Mutations in a nanobody designed against a Lactobacillales antitoxin

The target is the antitoxin component of a Lactobacillales toxin-antitoxin system.

Target sequence: MVNFKEELMELLVDLLGILSEHKQRHNVNYFIETLKNMIAIIQNIENLEIPNECIEQLRKMYKSMFFPRDGLSDFYILDSDATYMTKCNTQFSSLLNRIDALLEE

Starting nanobody, numbered sequentially along the chain: EVQLVESGGGLVQPGGSLRLSCAASGVTYSSTIMGWFRQAPGKGREFVATHHRLGGGGRTNYADSVKGRFTISRDNAGNSVYLQMNSLRAEDTAVYYCLFVEKRGPGSYERDEYWGQGTQVTVSS

This is the structural model for those sequences.
């Protein structure tokens, strides 16, 4: 069974990977740096559980990426292979929902 | 449900031009992306161009093979997209498909992809 800290870390790393791997015409620098900082916060927690104050900090950082214009929810992966493109965008949307759900618990 | 109507395909000689149109109806939420893909015989469907209506004025993306020859545009309402194809080559021969991406509404990160039935473009000398 994957605990909360491990699950959140895996989802953040996966999201970071998707943004880093897909060369897009979006400016993703803010998202990548924010995700790296969130990951670093979690990595510096010595306990198995994430303190509530850290969860609040992570939630604020996550929400900061969803500004109204060109925010993270508007990121769309383009690929020459339409089937692969659909798979990637479905995976991306699922990651956003799962991270949001974990941080709102 | 979103429905897409494509038009403008046909037979043209190398060096010629065509203009493709795609109109979306049944739109419930805003679309951030409309675009064009194509599929040549025996090949997978490949990216041609997208118009991304985020922020002020939108953003366009093109496959390298069509840059400088193809221009994507969108009407003011944002539910019709056009592809102006100039300097056409035999390698542009394909069925061209319209893509419409609709967000599922406020508070959801999921998007629905809608595809047209395709319009044939044939470039032959």
């Amino acid at each position: 069974m994957v605990n909360f800290k491990e699950e959140l870390m895996e989802l953040l790393v996966d999201l970071l990977g998707i943004l880093s791997e897909h060369k897009q015409r979006h400016n993703v620098n803010y998202f990548i740096e924010t995700l790296k900082n969130m990951i670093a916060i979690i990595q510096n927690i010595e306990n198995l559980e994430i303190p509530n104050e850290c969860i609040e900090q992570l939630r604020k950082m996550y929400k900061s990426m969803f500004f109204p214009r060109d925010g993270l929810s508007d990121f769309y992966i383009l690929d020459s292979d339409a089937t692969y493109m659909t798979k990637c965008n479905t995976q991306f949307s699922s990651l956003l929902n799962r991270i949001d759900a974990l941080l709102e618990e | 449900e979103v429905q897409l109507v494509e038009s403008g395909g046909g037979l043209v000689q190398p060096g010629g031009s065509l203009r493709l149109s795609c109109a979306a109806s049944g739109v419930t939420y805003s679309s951030t992306i409309m675009g064009w893909f194509r599929q040549a015989p025996g090949k997978g469907r490949e990216f041609v161009a997208t118009h991304h209506r985020l922020g002020g004025g939108g953003r366009t993306n093109y496959a390298d093979s069509v840059k400088g020859r193809f221009t994507i545009s969108r009407d003011n309402a944002g539910n019709s997209v056009y592809l102006q194809m100039n300097s056409l080559r035999a390698e542009d021969t394909a069925v061209y498909y319209c893509l419409f991406v609709e967000k599922r509404g406020p508070g959801s990160y999921e998007r629905d992809e809608y595809w047209g039935q395709g319009t044939q473009v044939t470039v032959s000398s």

All structures and outcomes here come from computational prediction, not from measurement.

The first step makes R111W in CDR3. With it in place, the binder is predicted to outperform the starting design by a wide margin. R111 hydrogen-bonds to target S93 and the F75 backbone and lies against F92, whereas W111 rests on target D74 and Y76. Binder K103 also trades its salt bridge with target D74 for a hydrogen bond to the S73 backbone. A broad aromatic ring appears to suit the surface beside Y76. This variant becomes the template, the best design so far, on which further mutations are made.

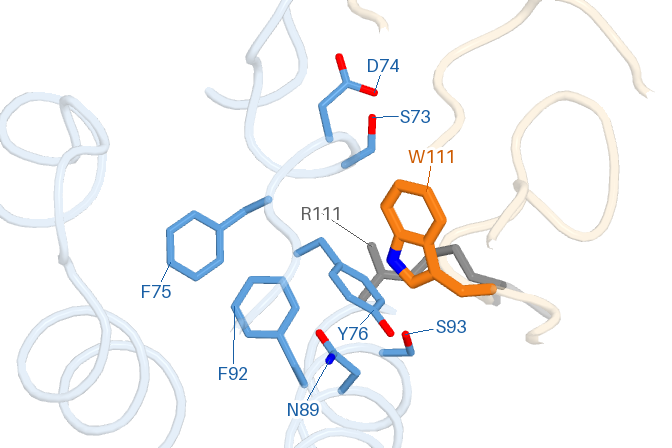
R111W near target D74, F75, Y76 and S93, with the old side chain gray, the new one orange and target residues blue. These views use one predicted model apiece and draw its polar contacts as dashes; only those that persist from model to model count as bonds in the text.

Step 2 combines R59E in CDR2 with Y109F, E110R and W111F in CDR3. Relative to the template, they make a much poorer predicted binder. The variant cannot be placed reliably on the target. In the template, R59 forms a salt bridge with target D70, Y109 and E110 hydrogen-bond to target D100 and N97, respectively, and W111 covers target Y76. Charge reversals, a missing hydroxyl and a smaller ring could all contribute.

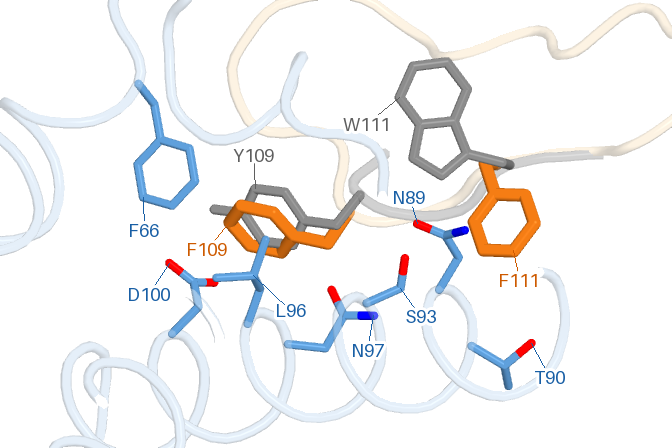
Y109F and W111F with target F66, S93, L96, N97 and D100.

Step 3 makes E110G and E113L in CDR3. The binder bearing them is expected to stick to the target far worse than the template. Its position in the complex is uncertain. Glycine and leucine side chains cannot reproduce the hydrogen bonds from E110 to target N97 or from E113 to target Y76 and T86, a plausible cost of either mutation.

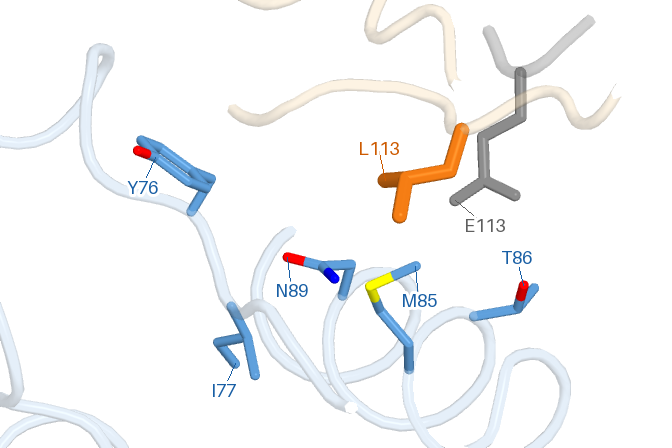
E113L with target Y76, M85, T86 and N89.

Step 4 introduces S31H in CDR1, R59Q in CDR2, and K103R and Y109S in CDR3. With these, the binder likely ranks far below the template in the predictions. No dependable binding mode emerges. S31 has no stable contact to lose, but the other changes affect the salt bridge to target D70, the hydrogen bond to target S73 and the ring lying across target F66 and L96. Their effects cannot be separated.

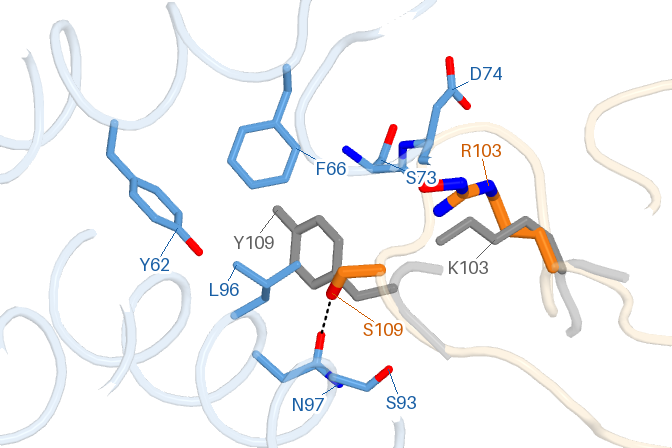
Y109S and K103R with target F66, S73, D74 and L96.

Step 5 makes Y109P alone. The variant's computed affinity is much lower than the template's. Its placement is again unreliable. Y109 touches target F66, S73, L96, N97 and D100, and hydrogen-bonds to D100 and, through its own backbone, to S93. Proline lacks the aromatic ring, hydroxyl and backbone NH, and may also distort the loop.

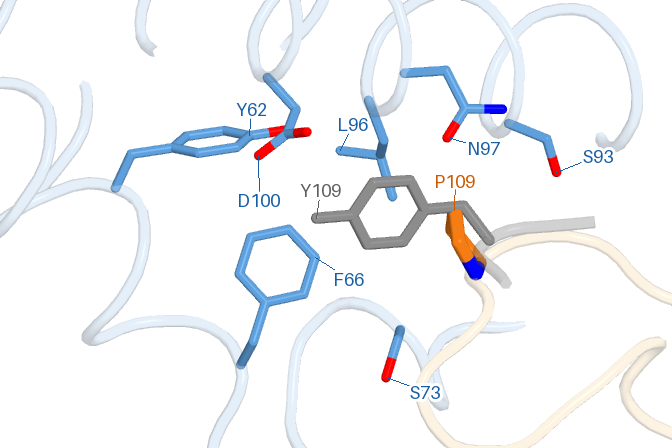
Y109P with target F66, S73, S93, L96, N97 and D100.

Step 6 makes V101I in CDR3. With it in place, predicted binding stays about level. Both side chains rest against target Y76, and binder H52 moves into closer contact with target D74. The site seems to accept an extra carbon without rewarding it, and the template keeps valine.

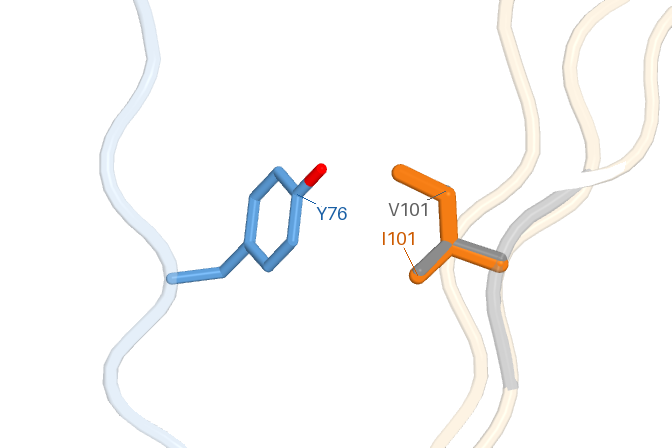
V101I beside target Y76.

Step 7 makes W111I. The binder is predicted to underperform the template substantially. It has no well-defined position on the target. Isoleucine is hydrophobic but branched and smaller, which suggests that covering target D74 and Y76 calls for the broad, flat face of tryptophan.

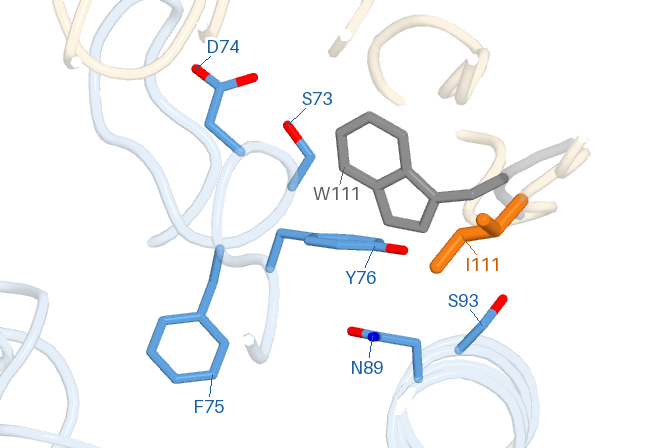
W111I with target S73, D74, F75 and Y76.

Step 8 pairs L54A in CDR2 with E113T in CDR3. Relative to the template, the pair yields a far weaker modelled binder. L54 lies against target D70, which A54 only grazes. T113 loses the glutamate's hydrogen bonds to target Y76 and T86, keeping just a marginal contact with Y76. Both replacements may be too short to reach their partners well.

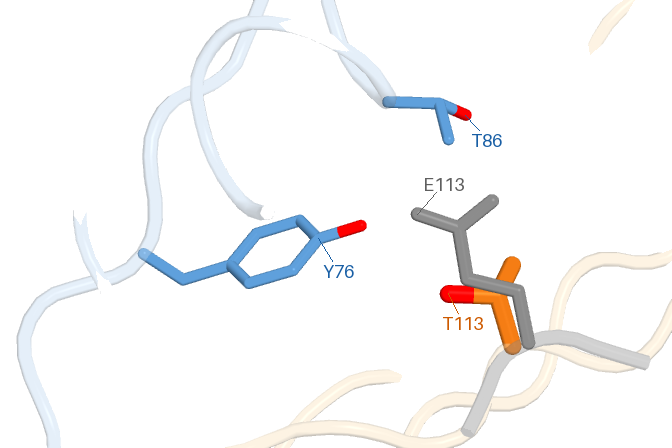
E113T with target Y76 and T86.

Step 9 makes I33Y in CDR1 and H52K in CDR2. The resulting binder is expected to hold the target less well than the template. Y33 keeps the isoleucine's contact with target Y76 and adds hydrogen bonds to the target backbone at D74 and Y76. Where H52 only brushes target D74, K52 bonds to the R69 and D74 backbones and forms a salt bridge with D70. Binder T50 and E113 gain packing, while framework F47 loses its packing against target S80. These mostly added contacts do not explain the decline.

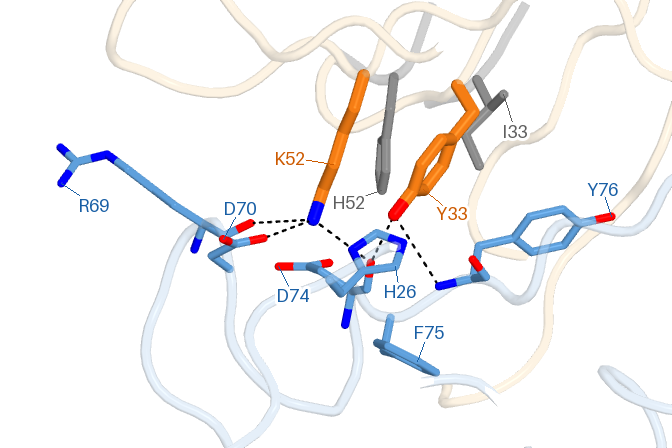
I33Y and H52K with target R69, D70, D74 and Y76.

Step 10 makes Y109T and E110Q. With both, the binder's predicted rank falls far below the template's. The complex cannot be modelled with confidence. Glutamine could in principle still hydrogen-bond to target N97, but threonine cannot span target F66, L96 and D100. Losing the tyrosine is the likelier cause, given step 5, though it is not isolated here.

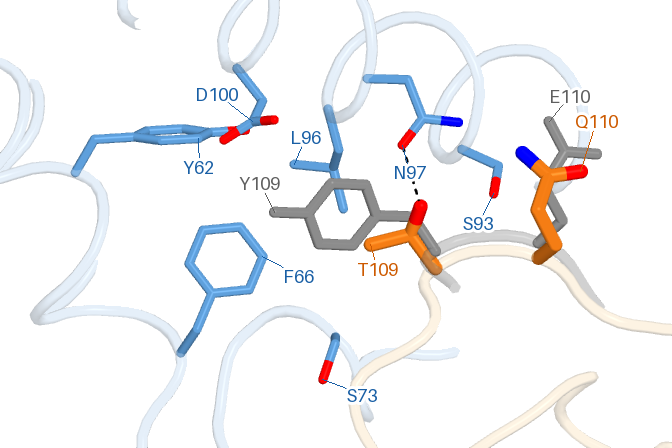
Y109T and E110Q with target F66, L96, N97 and D100.

Step 11 makes R59K. The variant's affinity is computed to be lower than that of the template. R59 touches target H26 and pairs with D70, whereas K59 lies against target R25 and makes neither contact. Positive charge alone is evidently insufficient, and a geometry that engages D70 may matter more.

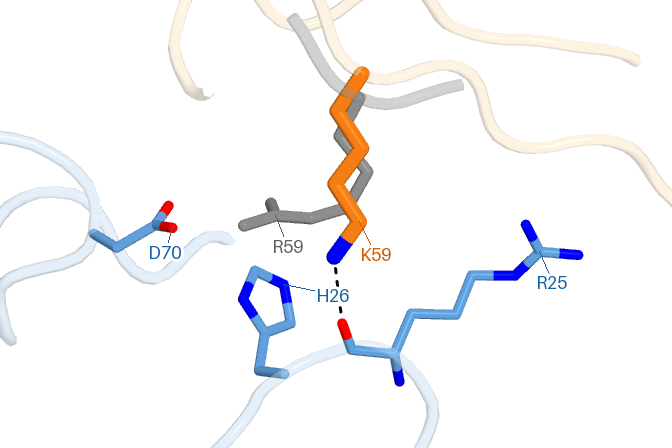
R59K with target R25, H26 and D70.

Step 12 combines T32S in CDR1, R53S in CDR2, and E102Q and W111R in CDR3. With these in place, predicted binding falls sharply. The first three positions have no lasting target contact before or after. R111 regains its original contacts and adds target Y76 and N89, but leaves D74, and binder K103 loses its bond to target S73. Binder F47 shifts its packing from target S80 to L78, and Y109 gains a bond to target K63. Since this reverses step 1, losing tryptophan probably accounts for much of the drop.

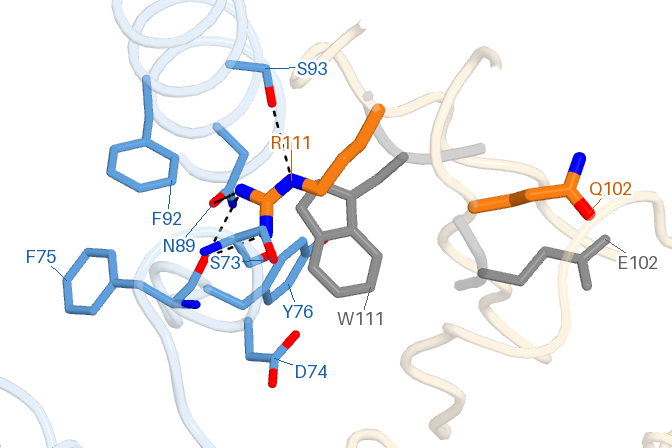
W111R and E102Q with target D74, F75, Y76, N89 and S93.

Step 13 makes S31A and H52M. Thus changed, the binder underperforms the template in the prediction. Neither S31 nor A31 engages the target consistently, and M52 lies more closely against target D74 than histidine does. A nonpolar side chain may be a poor neighbor for that carboxylate, but the contacts give no clear explanation.

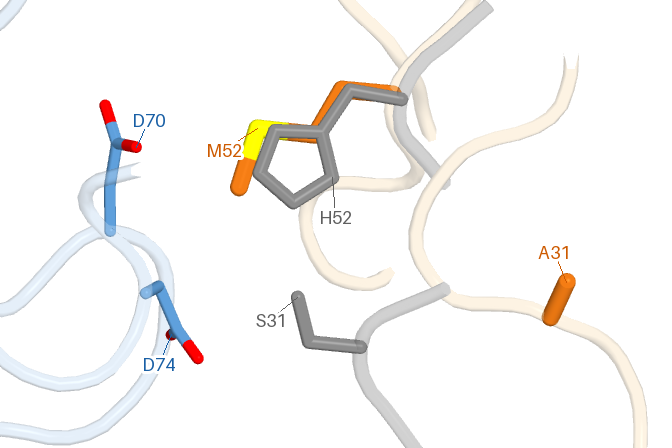
H52M and S31A with target D70 and D74.

Step 14 pairs G55R in CDR2 with D112Y in CDR3. Relative to the template, these give a much poorer predicted binder. G55 only skims target R69, while R55 presses against it, bringing two positive charges together. Position 112 stays out of regular contact, and binder T50 and W115 gain contacts with target L78 and M85, respectively. Repulsion in this arrangement or an indirect effect of D112Y could be responsible.

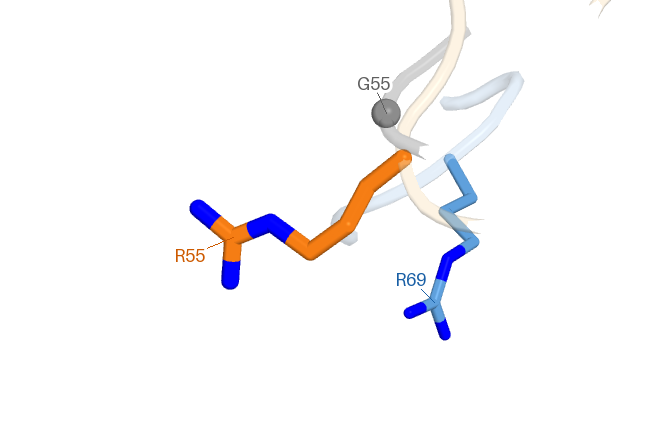
G55R beside target R69.

Step 15 makes S31I. The binder bearing it is modelled as sticking far less well than the template. No trustworthy arrangement of the complex is found. Serine has no persistent contact to lose, but it sits near target D74, where a bulky, nonpolar side chain may be hard to accommodate.

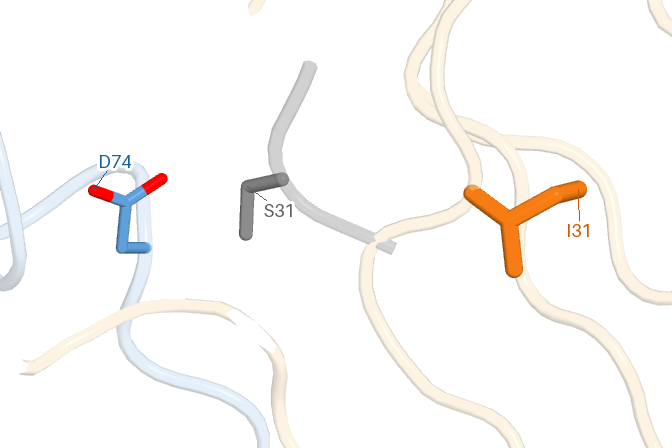
S31I, laid onto the template's pose, near target D74.

Step 16 makes R59V. With valine, the binder is expected to rank below the template. Like lysine, V59 settles against target R25 and gives up H26 and the salt bridge with D70. Two chemically different replacements thus share one loss, supporting the inference that the link to D70 matters.

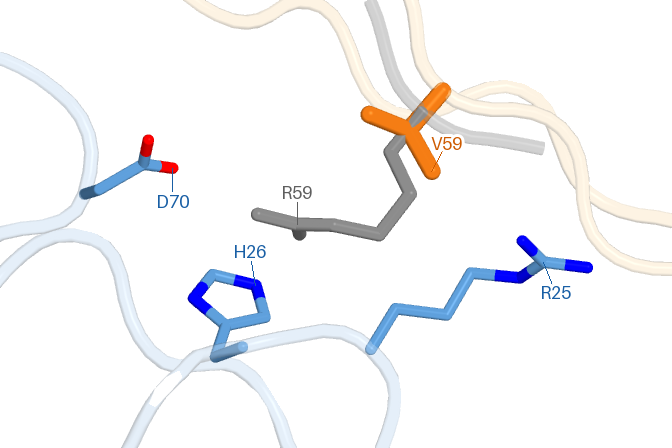
R59V with target R25, H26 and D70.

Step 17 makes S31N and E102R. This variant's predicted affinity is higher than the template's. N31 donates a hydrogen bond to target D74, which serine does not engage, while position 102 has no sustained contact in either form. The amide suits an acidic partner, although E102R could also help by making the binder more positive. Both mutations enter the template.

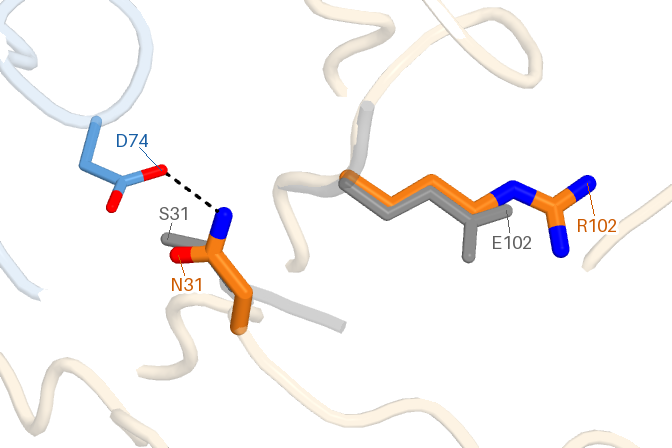
S31N and E102R with target D74.

Step 18 combines R53L, G55R and R59H in CDR2 with R104A in CDR3. With these in place, modelled binding rises. H59 replaces the salt bridge with a hydrogen bond to target D70 and lies against both R25 and D70. R55 now hydrogen-bonds through its backbone to target R69, without the close charge pairing of step 14. Binder H52 gains a hydrogen bond to target R25, and L54 reaches target D74. Positions 53 and 104 remain without stable contacts. Removing three arginines may make R55 easier to tolerate, but no single mutation can be credited. All four are kept.

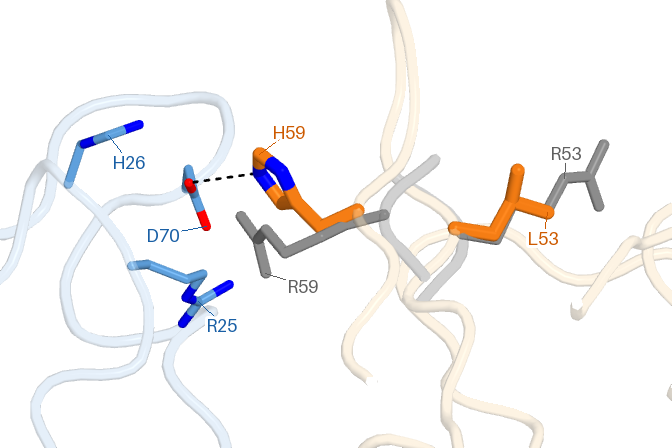
R59H and R53L with target R25, H26 and D70.

The best design overall carries S31N, R53L, G55R, R59H, E102R, R104A and R111W. It has a confidently modelled interface and is predicted to bind far better than the start.

Final sequence: EVQLVESGGGLVQPGGSLRLSCAASGVTYSNTIMGWFRQAPGKGREFVATHHLLRGGGHTNYADSVKGRFTISRDNAGNSVYLQMNSLRAEDTAVYYCLFVRKAGPGSYEWDEYWGQGTQVTVSS

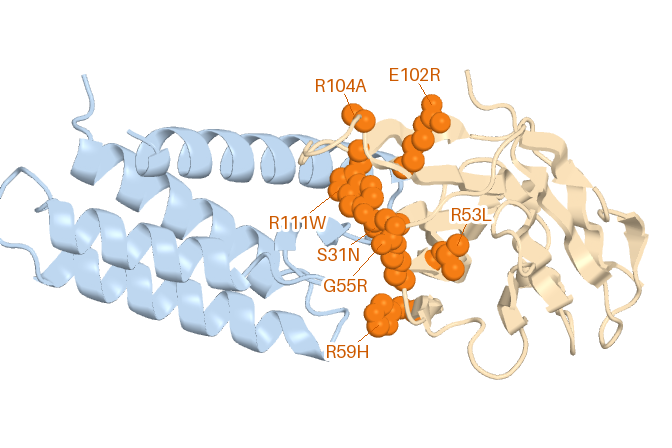
The final complex, with the target pale blue, the binder pale orange and side chains that differ from the start as orange spheres.

For this target, the predictions favor large aromatic side chains in CDR3: W111 over target D74 and Y76, and Y109 across target F66, L96 and D100. Target Y76 is also met by aliphatic residues, binder I33 and either valine or isoleucine at 101, and by E113, which hydrogen-bonds to both Y76 and T86. Binder K103 bonds to the target backbone at S73. Framework F37, R45, F47 and N61 contact the target between L78 and M85, but are untested.

Beside the target's acidic loop, the predictions lean toward hydrogen-bond donors that reach the carboxylates: asparagine at binder 31 for target D74, and arginine or histidine at binder 59 for target D70, with L54 packed alongside. Asparagine and histidine are supported only in combination with other mutations, and the value of R55 is unresolved. The predictions disfavor isoleucine at binder 31, lysine or valine at 59, proline at 109, and isoleucine or arginine at 111. Every variant that replaces Y109 or E113 is computed to bind much worse, and extra polar contacts alone do not ensure a better prediction.